Q: The target is a probable chorismate pyruvate-lyase from Gammaproteobacteria, and the chain shown may be one domain of it. The binder is a 63-residue minibinder.
Target: MPSKDFDRYAPSVLEDDNAIATPATDWYRSFSAAALKNPTIHGPLSHWLTLEGSLTRALQLRCREHFHVDILQEGFARPTVEEAHTLGIPVRQNAWIREVCLNGDNTPWVLARTIIPLATLSGRGRRLRNLGRRPLGAYLFSNPQWQRGPFETGLCHRVNRHQPMAARRSRFFSGHHTLLVGEYFLPTLCP
Starting binder: MTLKGFIFDVEDYDPDDDRLFIYAKDENGDDWDLFFKKLSDGSLEFTKAYYNLELVNWEPEIL

In silico complex, binder last:
């Protein structure tokens, strides 16, 4: 029997840590706009920054042995002010934030940061919190109601050579519901 | 396992981590998100619940 004899946890007592795994990033409306600021993204990284279709499938095809997902963090937290504005949600509103590392052949290739607003966690969207190690792309492409918006290109503020130098992100839409997916390309993807 | 007092709407099983997710409504029409882990013997261990998207200190009555 579902009893209402329960205590709510304080927001600060969330199951997962809130640390942001991805670097601070300046976002540009297009690859071309970002390339004017940092022309080095025209190299091999441009393939990934401009890739049409499923990034997950492209990474899987690149693998010699296997592709896998490591969950870095997942839970309710506040997006950055910039992310909240991009999604059109109140800056103080928690969202479900998922950060993962996409690995090919035991090598980290992509950091992915997904922001899922509370409104998107309605009905069938609630299962987005149970993705686990499954790639988000598999869920989104298996549900034709999800449409991907235009990509923005990010230039990352690296503090060491192991951090990504560039990223991309796009909003996805299903009716009035939206989510934001950011993909940060690690140096190991383009040695 | 039987969970009295819920009307299940959505379920999703993640075989990689043996996690089961259930979205359900209680008798008052409030929304619950229930998370379980599938143990090696096939039974389900309750892990956490959200009530109207807020994490709560609660456990189901298991028959």
Which surface of the target does the binder cover?

A: Two neighbouring regions. One is the N-terminal tail, from Met1 to Pro11, which offers greasy and aromatic side chains along with Lys4 and Arg8. The other is crowded with arginines: Arg124, Arg126, Arg127, Arg129, Arg133 and Arg134, with Asn130 among them. Phe76 and Leu121 add a greasy patch. The starting binder, our first baseline, meets the arginines largely with aspartates and the tail largely with aromatic and greasy residues. Every structure and every verdict here is computed; none is measured.

Q: Binder Asp31, on strand 3, packs against the target's Arg126 and forms a salt bridge with it. Suppose Asp31Gln were present. Would this binder become a poorer binder of the target?

A: Yes, a poorer one, by prediction. The model doesn't settle on a trustworthy placement for the mutant, so its new contacts can't be read. Gln is polar but uncharged, so losing the salt bridge may be what hurts in this pose. The baseline stays.

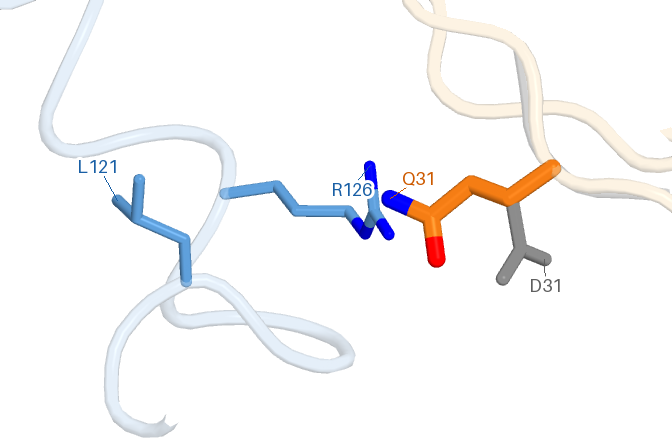
Asp31Gln beside the target's Leu121 and Arg126, with the old side chain in gray, the new one in orange and the target in blue. Here and below, any dashes link polar atoms that lie close in one sampled model; the discussion ignores those that don't recur across predictions.

Q: Binder Asp14, on strand 1, packs on the target's Arg134 and forms a salt bridge with it. Is Asp14Glu deleterious to binding of the target?

A: Yes, it is predicted to be deleterious, and again the modelled placement is too uncertain to read contacts from. Glu keeps the negative charge but is longer, so size may matter here as well as charge. The baseline is unchanged.

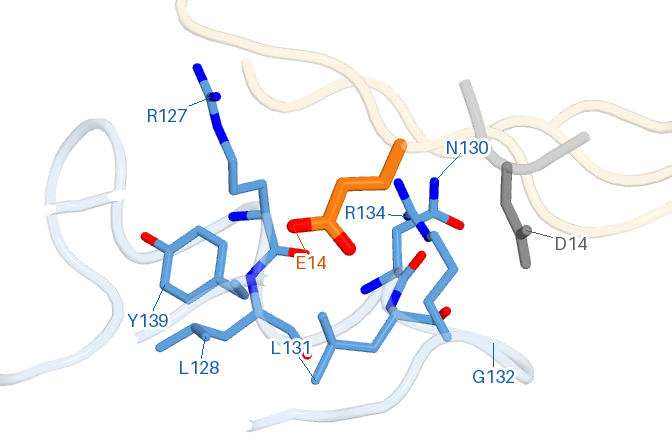
Asp14Glu, with target residues including Arg127, Asn130 and Arg134.

Q: Leu53, in a binder loop, packs on the target's Phe76, Leu121 and Arg126. What's the verdict on Leu53Arg?

A: Unfavourable, with weaker predicted binding and no reliable placement. The mutation replaces a greasy side chain with a positive one beside Arg126, so like charges may repel. Leu53 stays in the baseline.

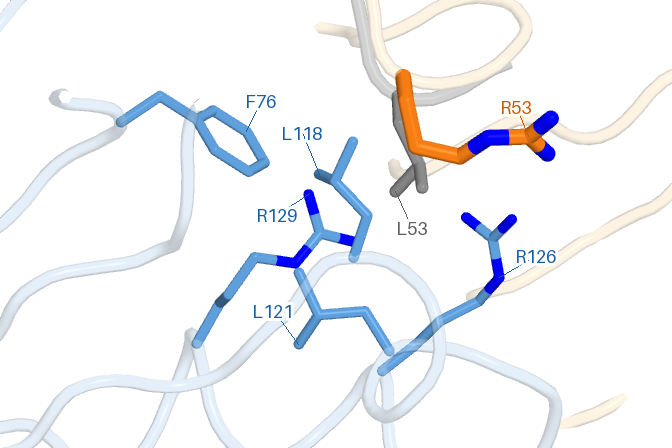
Leu53Arg near the target's Phe76, Leu121, Arg126 and Arg129.

Q: The next mutant carries two mutations, Lys4Thr and Asp17Trp, both in binder loops. Lys4 pairs backbone to backbone with the target's Met1, while Asp17 packs on Arg133 and forms a salt bridge with it. Suppose both were present. Would the binder become a poorer one?

A: Yes, poorer, according to the prediction, and the pose can't be trusted in detail. Trp has no charge to offer Arg133, which may contribute, but the two mutations come together and can't be told apart. Neither is kept.

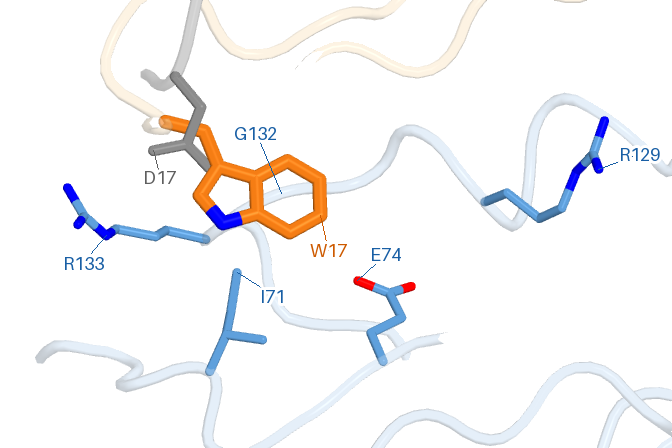
Asp17Trp, with target residues including Glu74, Arg129 and Arg133.

Q: Phe21, on strand 2, packs on the target's Arg126, Arg127 and Asn130. Is Phe21Met deleterious to binding?

A: Yes, deleterious in the prediction, with no dependable pose. Met is greasy but not aromatic, and the ring may be worth more where the side chain meets two arginines. Phe21 remains.

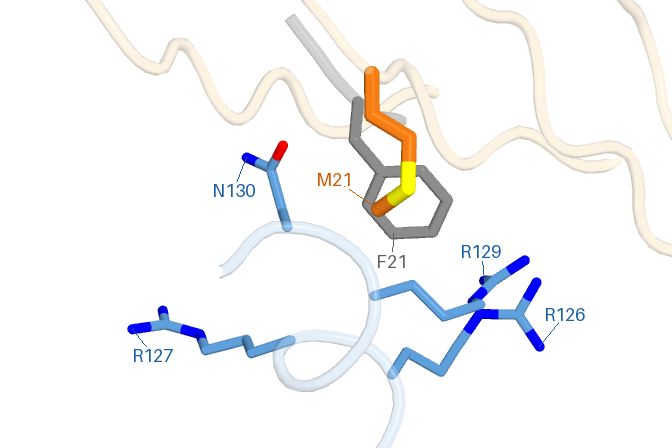
Phe21Met near the target's Arg126, Arg127, Arg129 and Asn130.

Q: Now a pair: Asp33Glu on strand 3 and Leu53Asp in the loop. Asp33 packs on the target's Arg129 and forms salt bridges with Arg126 and Arg129; Leu53 touches Phe76, Leu121 and Arg126. What's the verdict?

A: Unfavourable: binding is predicted to weaken, and the new contacts can't be resolved. A charged Asp may sit badly against Phe76 and Leu121, but the longer Glu33 could also be at fault. The baseline holds.

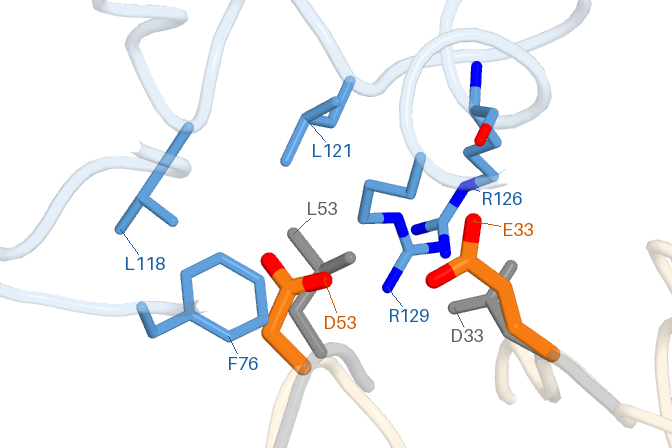
Asp33Glu and Leu53Asp, with the target's Phe76, Leu121, Arg126 and Arg129 among the residues drawn.

Q: Next come three mutations: Val10Asp on strand 1, Trp32Tyr on strand 3 and Leu55Pro in a loop. Val10 packs on the target's Arg124, and Trp32 on Pro2 and Phe6. Leu55 packs on Tyr9 and pairs with it backbone to backbone. Suppose all three were present. Would this be a poorer binder?

A: No, a better one, by prediction, and all three enter the baseline. Asp10 still packs on Arg124 and adds salt bridges with Arg124 and Arg127. Tyr32 makes a backbone hydrogen bond to Arg126, while Pro55 has no lasting contact. The pose shifts: Asp9 gains a salt bridge with Arg126, but Asp12 loses its hydrogen bonds to Asn130. Extra negative charge among arginines is a plausible reason, though no single mutation can take the credit.

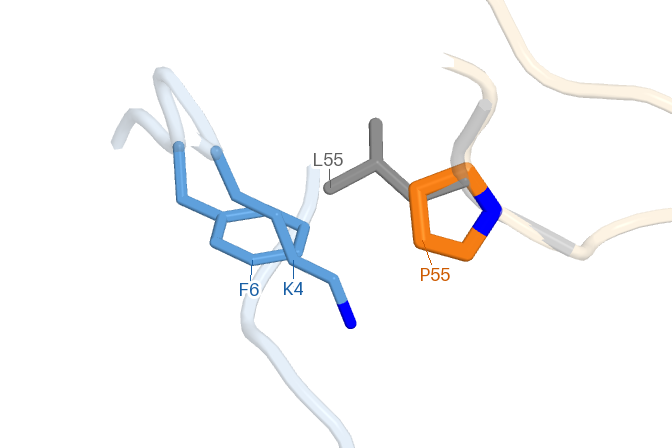
Leu55Pro, with the target's Lys4 and Phe6.

Q: Arg19, on strand 2, has no lasting contact with the target in this new baseline. Is Arg19Gly deleterious to binding?

A: Yes, strongly so in the prediction, and the model finds no placement it can stand behind. The baseline's contacts don't explain such a large drop. Arg19 stays.

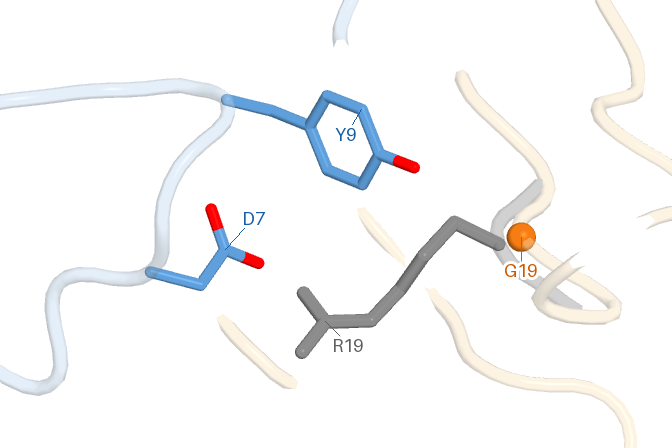
Arg19Gly, with the target's Asp7 and Tyr9.

Q: Phe21Met comes up again, now in the changed baseline, where Phe21 packs only on the target's Asn130. What's the verdict this time?

A: Favourable: binding is predicted to improve, and Met21 joins the baseline. It still packs on Asn130. Nearby, the Arg19 side chain gains a hydrogen bond to the backbone of Asn130, although it also comes close to the like-charged Arg134. With Phe21 no longer against the two arginines, less may be lost by giving up its ring.

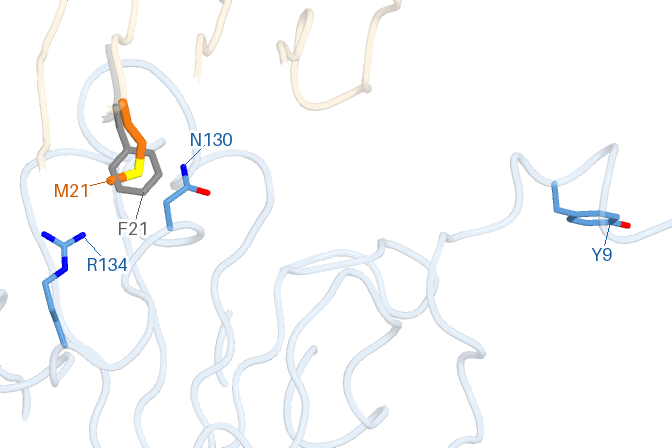
Phe21Met near the target's Tyr9, Asn130 and Arg134.

Q: A pair follows: Asp9Ser on strand 1 and Lys25Phe on strand 2. Asp9 forms a salt bridge with the target's Arg126; Lys25 has no lasting contact. Suppose both were present. Would the binder become a poorer one?

A: Yes, far poorer, the model predicts. Neither Ser9 nor Phe25 holds a steady contact. The pose shifts, and Tyr23 loses its contacts with Arg127 and Asn130, while Asp12 and Arg19 gain hydrogen bonds to Asn130. Losing the charge that met Arg126 may be part of it, but Lys25Phe can't be excluded. The baseline stands.

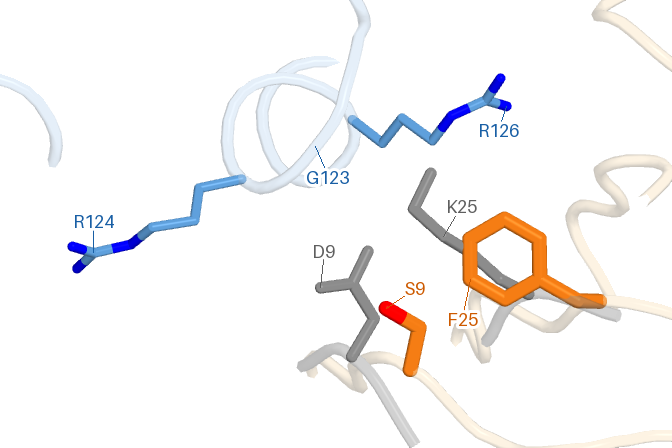
Asp9Ser and Lys25Phe, with the target's Gly123, Arg124 and Arg126.

Q: Three more arrive together: Asp10Glu, Asp31Tyr and Asp33Gln. Asp10 packs on the target's Arg124 and forms salt bridges with Arg124 and Arg127. Asp31 packs on Arg126 and forms a salt bridge with it, and Asp33 forms salt bridges with Arg126 and Arg129. Is the trio deleterious?

A: Yes, it is predicted to be deleterious. Glu10 moves its salt bridges to Arg126 and Arg127, Tyr31 holds no steady contact, and Gln33 keeps only a hydrogen bond to Arg129. The pose shifts, and Asp14 no longer packs on Arg134. Giving up two negative charges near arginines may hurt, but the three effects can't be separated. None is kept.

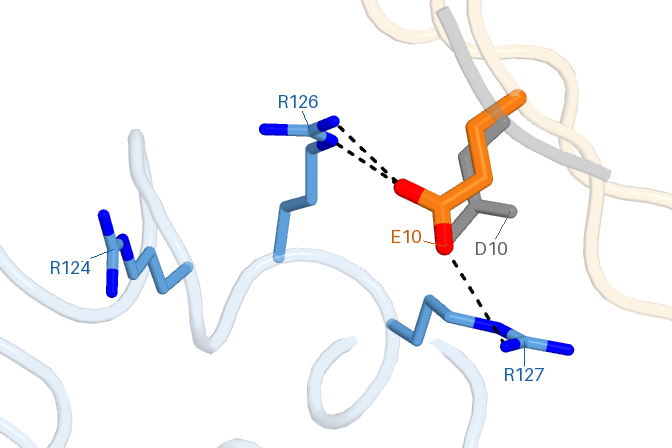
Asp10Glu near the target's Arg124, Arg126 and Arg127.

Q: Asp10 again, alone this time, with the same contacts to Arg124 and Arg127. What's the verdict on Asp10Arg?

A: Unfavourable, with much weaker predicted binding and no reliable pose. The mutation reverses the charge facing two arginines, so repulsion is the likely cause. Asp10 stays.

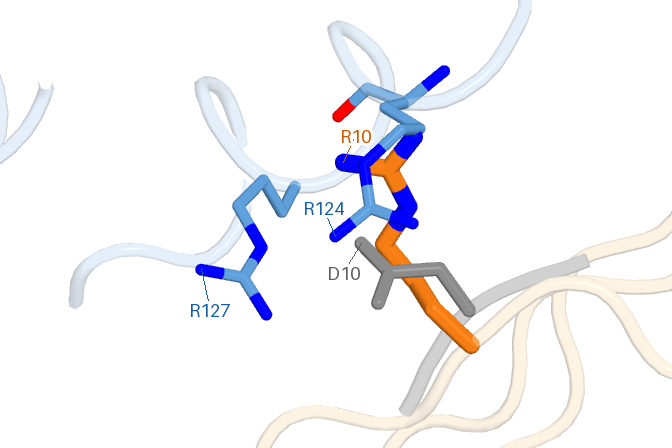
Asp10Arg beside the target's Arg124 and Arg127.

Q: Asp31Gln returns, paired with Asn28Thr in a loop. Asn28 has no lasting contact, and Asp31 still packs on the target's Arg126 and forms a salt bridge with it. Suppose both were present. Would this become a poorer binder?

A: No, a far better one, by prediction, and both mutations join the baseline. Thr28 hydrogen-bonds to Lys4. Gln31 packs on Ser122 and Arg126, and hydrogen-bonds to Arg126 and to the backbone of Gly123. After a shift in pose, Asp26 and Asp30 form salt bridges with Lys4. These polar contacts may repay the lost charge at 31. Asp31Gln looked worse alone in the starting design, but both the partner and the background differ here, so neither mutation can be credited by itself.

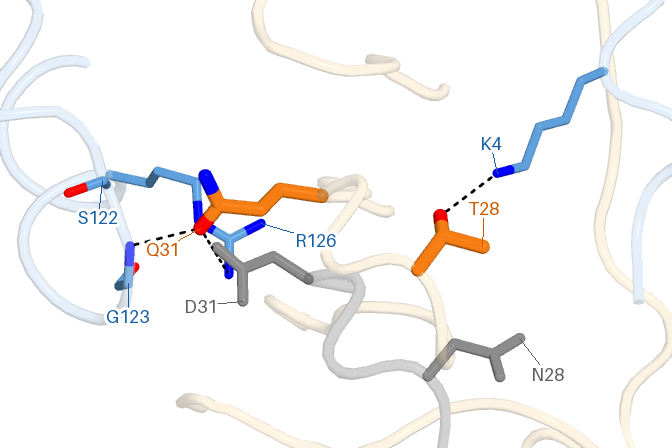
Asn28Thr and Asp31Gln, with the target's Lys4, Ser122, Gly123 and Arg126.

Q: The next mutant combines Phe46Ala on strand 4 with Glu54Asp and Asn57Asp in loops. Phe46 has no steady contact and Glu54 only grazes the target's Arg8 and Tyr9. Asn57 packs on Tyr9 and pairs with Asp7 backbone to backbone. Is this trio deleterious?

A: Yes, severely so in the prediction. Ala46 and Asp57 hold no steady contact, and Asp54 only brushes Lys4. The pose shifts, and Asp26 and Thr28 lose their contacts with Lys4. A negative Asp57 near the target's Asp7 may be unwelcome, but the mutations aren't separated. The baseline is kept.

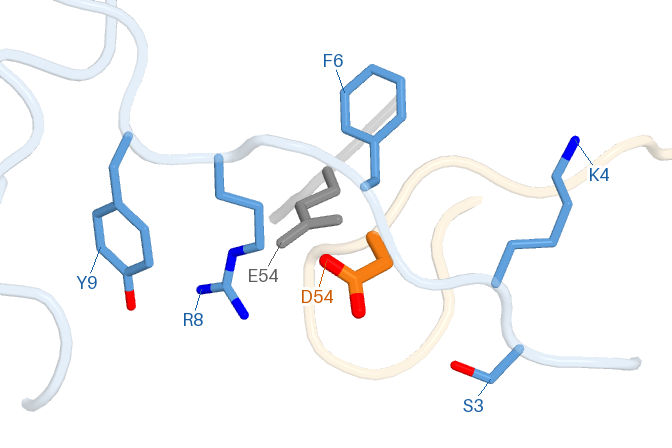
Glu54Asp, with target residues including Lys4, Arg8 and Tyr9.

Q: Another pair: Gly5Phe in a loop and Asp9Ala on strand 1. Gly5 makes slight contact with the target's Met1, and Asp9 forms a salt bridge with Arg126. What's the verdict?

A: Unfavourable: predicted binding falls sharply, with no dependable pose. Ala can't replace the charge facing Arg126, which may matter, though the bulky Phe5 could also be responsible. Neither is carried forward.

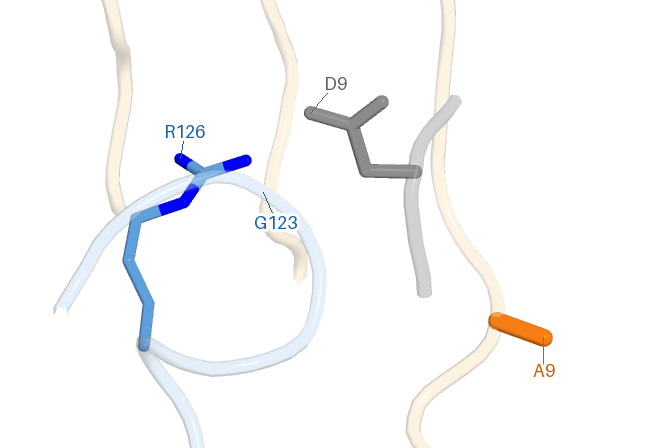
Asp9Ala, with the target's Gly123 and Arg126.

Q: Which design finishes as the best?

A: The baseline carrying Val10Asp, Phe21Met, Asn28Thr, Asp31Gln, Trp32Tyr and Leu55Pro. It is predicted to be far better than the starting binder. In its final pose, Pro55 packs on the target's Tyr9, Ala10 and Pro11.
Final binder: MTLKGFIFDDEDYDPDDDRLMIYAKDETGDQYDLFFKKLSDGSLEFTKAYYNLEPVNWEPEIL

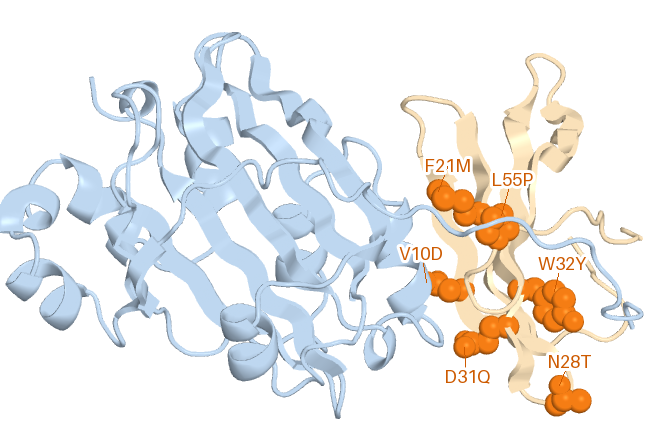
The whole final complex, with the target in pale blue, the binder in pale orange and the side chains that differ from the start as orange spheres.

Q: So what does this target want from a binder?

A: Above all, the predictions favor negative charge against the arginines. Asp10 is the clearest case, since reversing its charge alone is heavily penalised. Asp14 seems to need its short side chain as well as its charge. Asp9 and Asp33 look valuable too, but their mutations were only tried alongside others.

Position 53 favors a greasy residue against Phe76 and Leu121: Arg alone does worse, and so does Asp in a pair. Around the tail, Tyr51, Val56 and Trp58 supply aromatic and greasy contacts to Phe6 and its neighbours, while Asp26, Thr28 and Asp30 engage Lys4. Asn57 is probably best left alone, though that rests on a triple mutant.

Some positions depend on context. Met21 and Gln31 each look worse in the starting design but appear in improved later ones, Gln31 only together with Thr28. Arg19 also deserves caution: its loss is costly even where it makes no steady contact.

What to avoid is positive charge facing the arginines, charge in the greasy patch, and the assumption that a verdict from one pose will hold in another.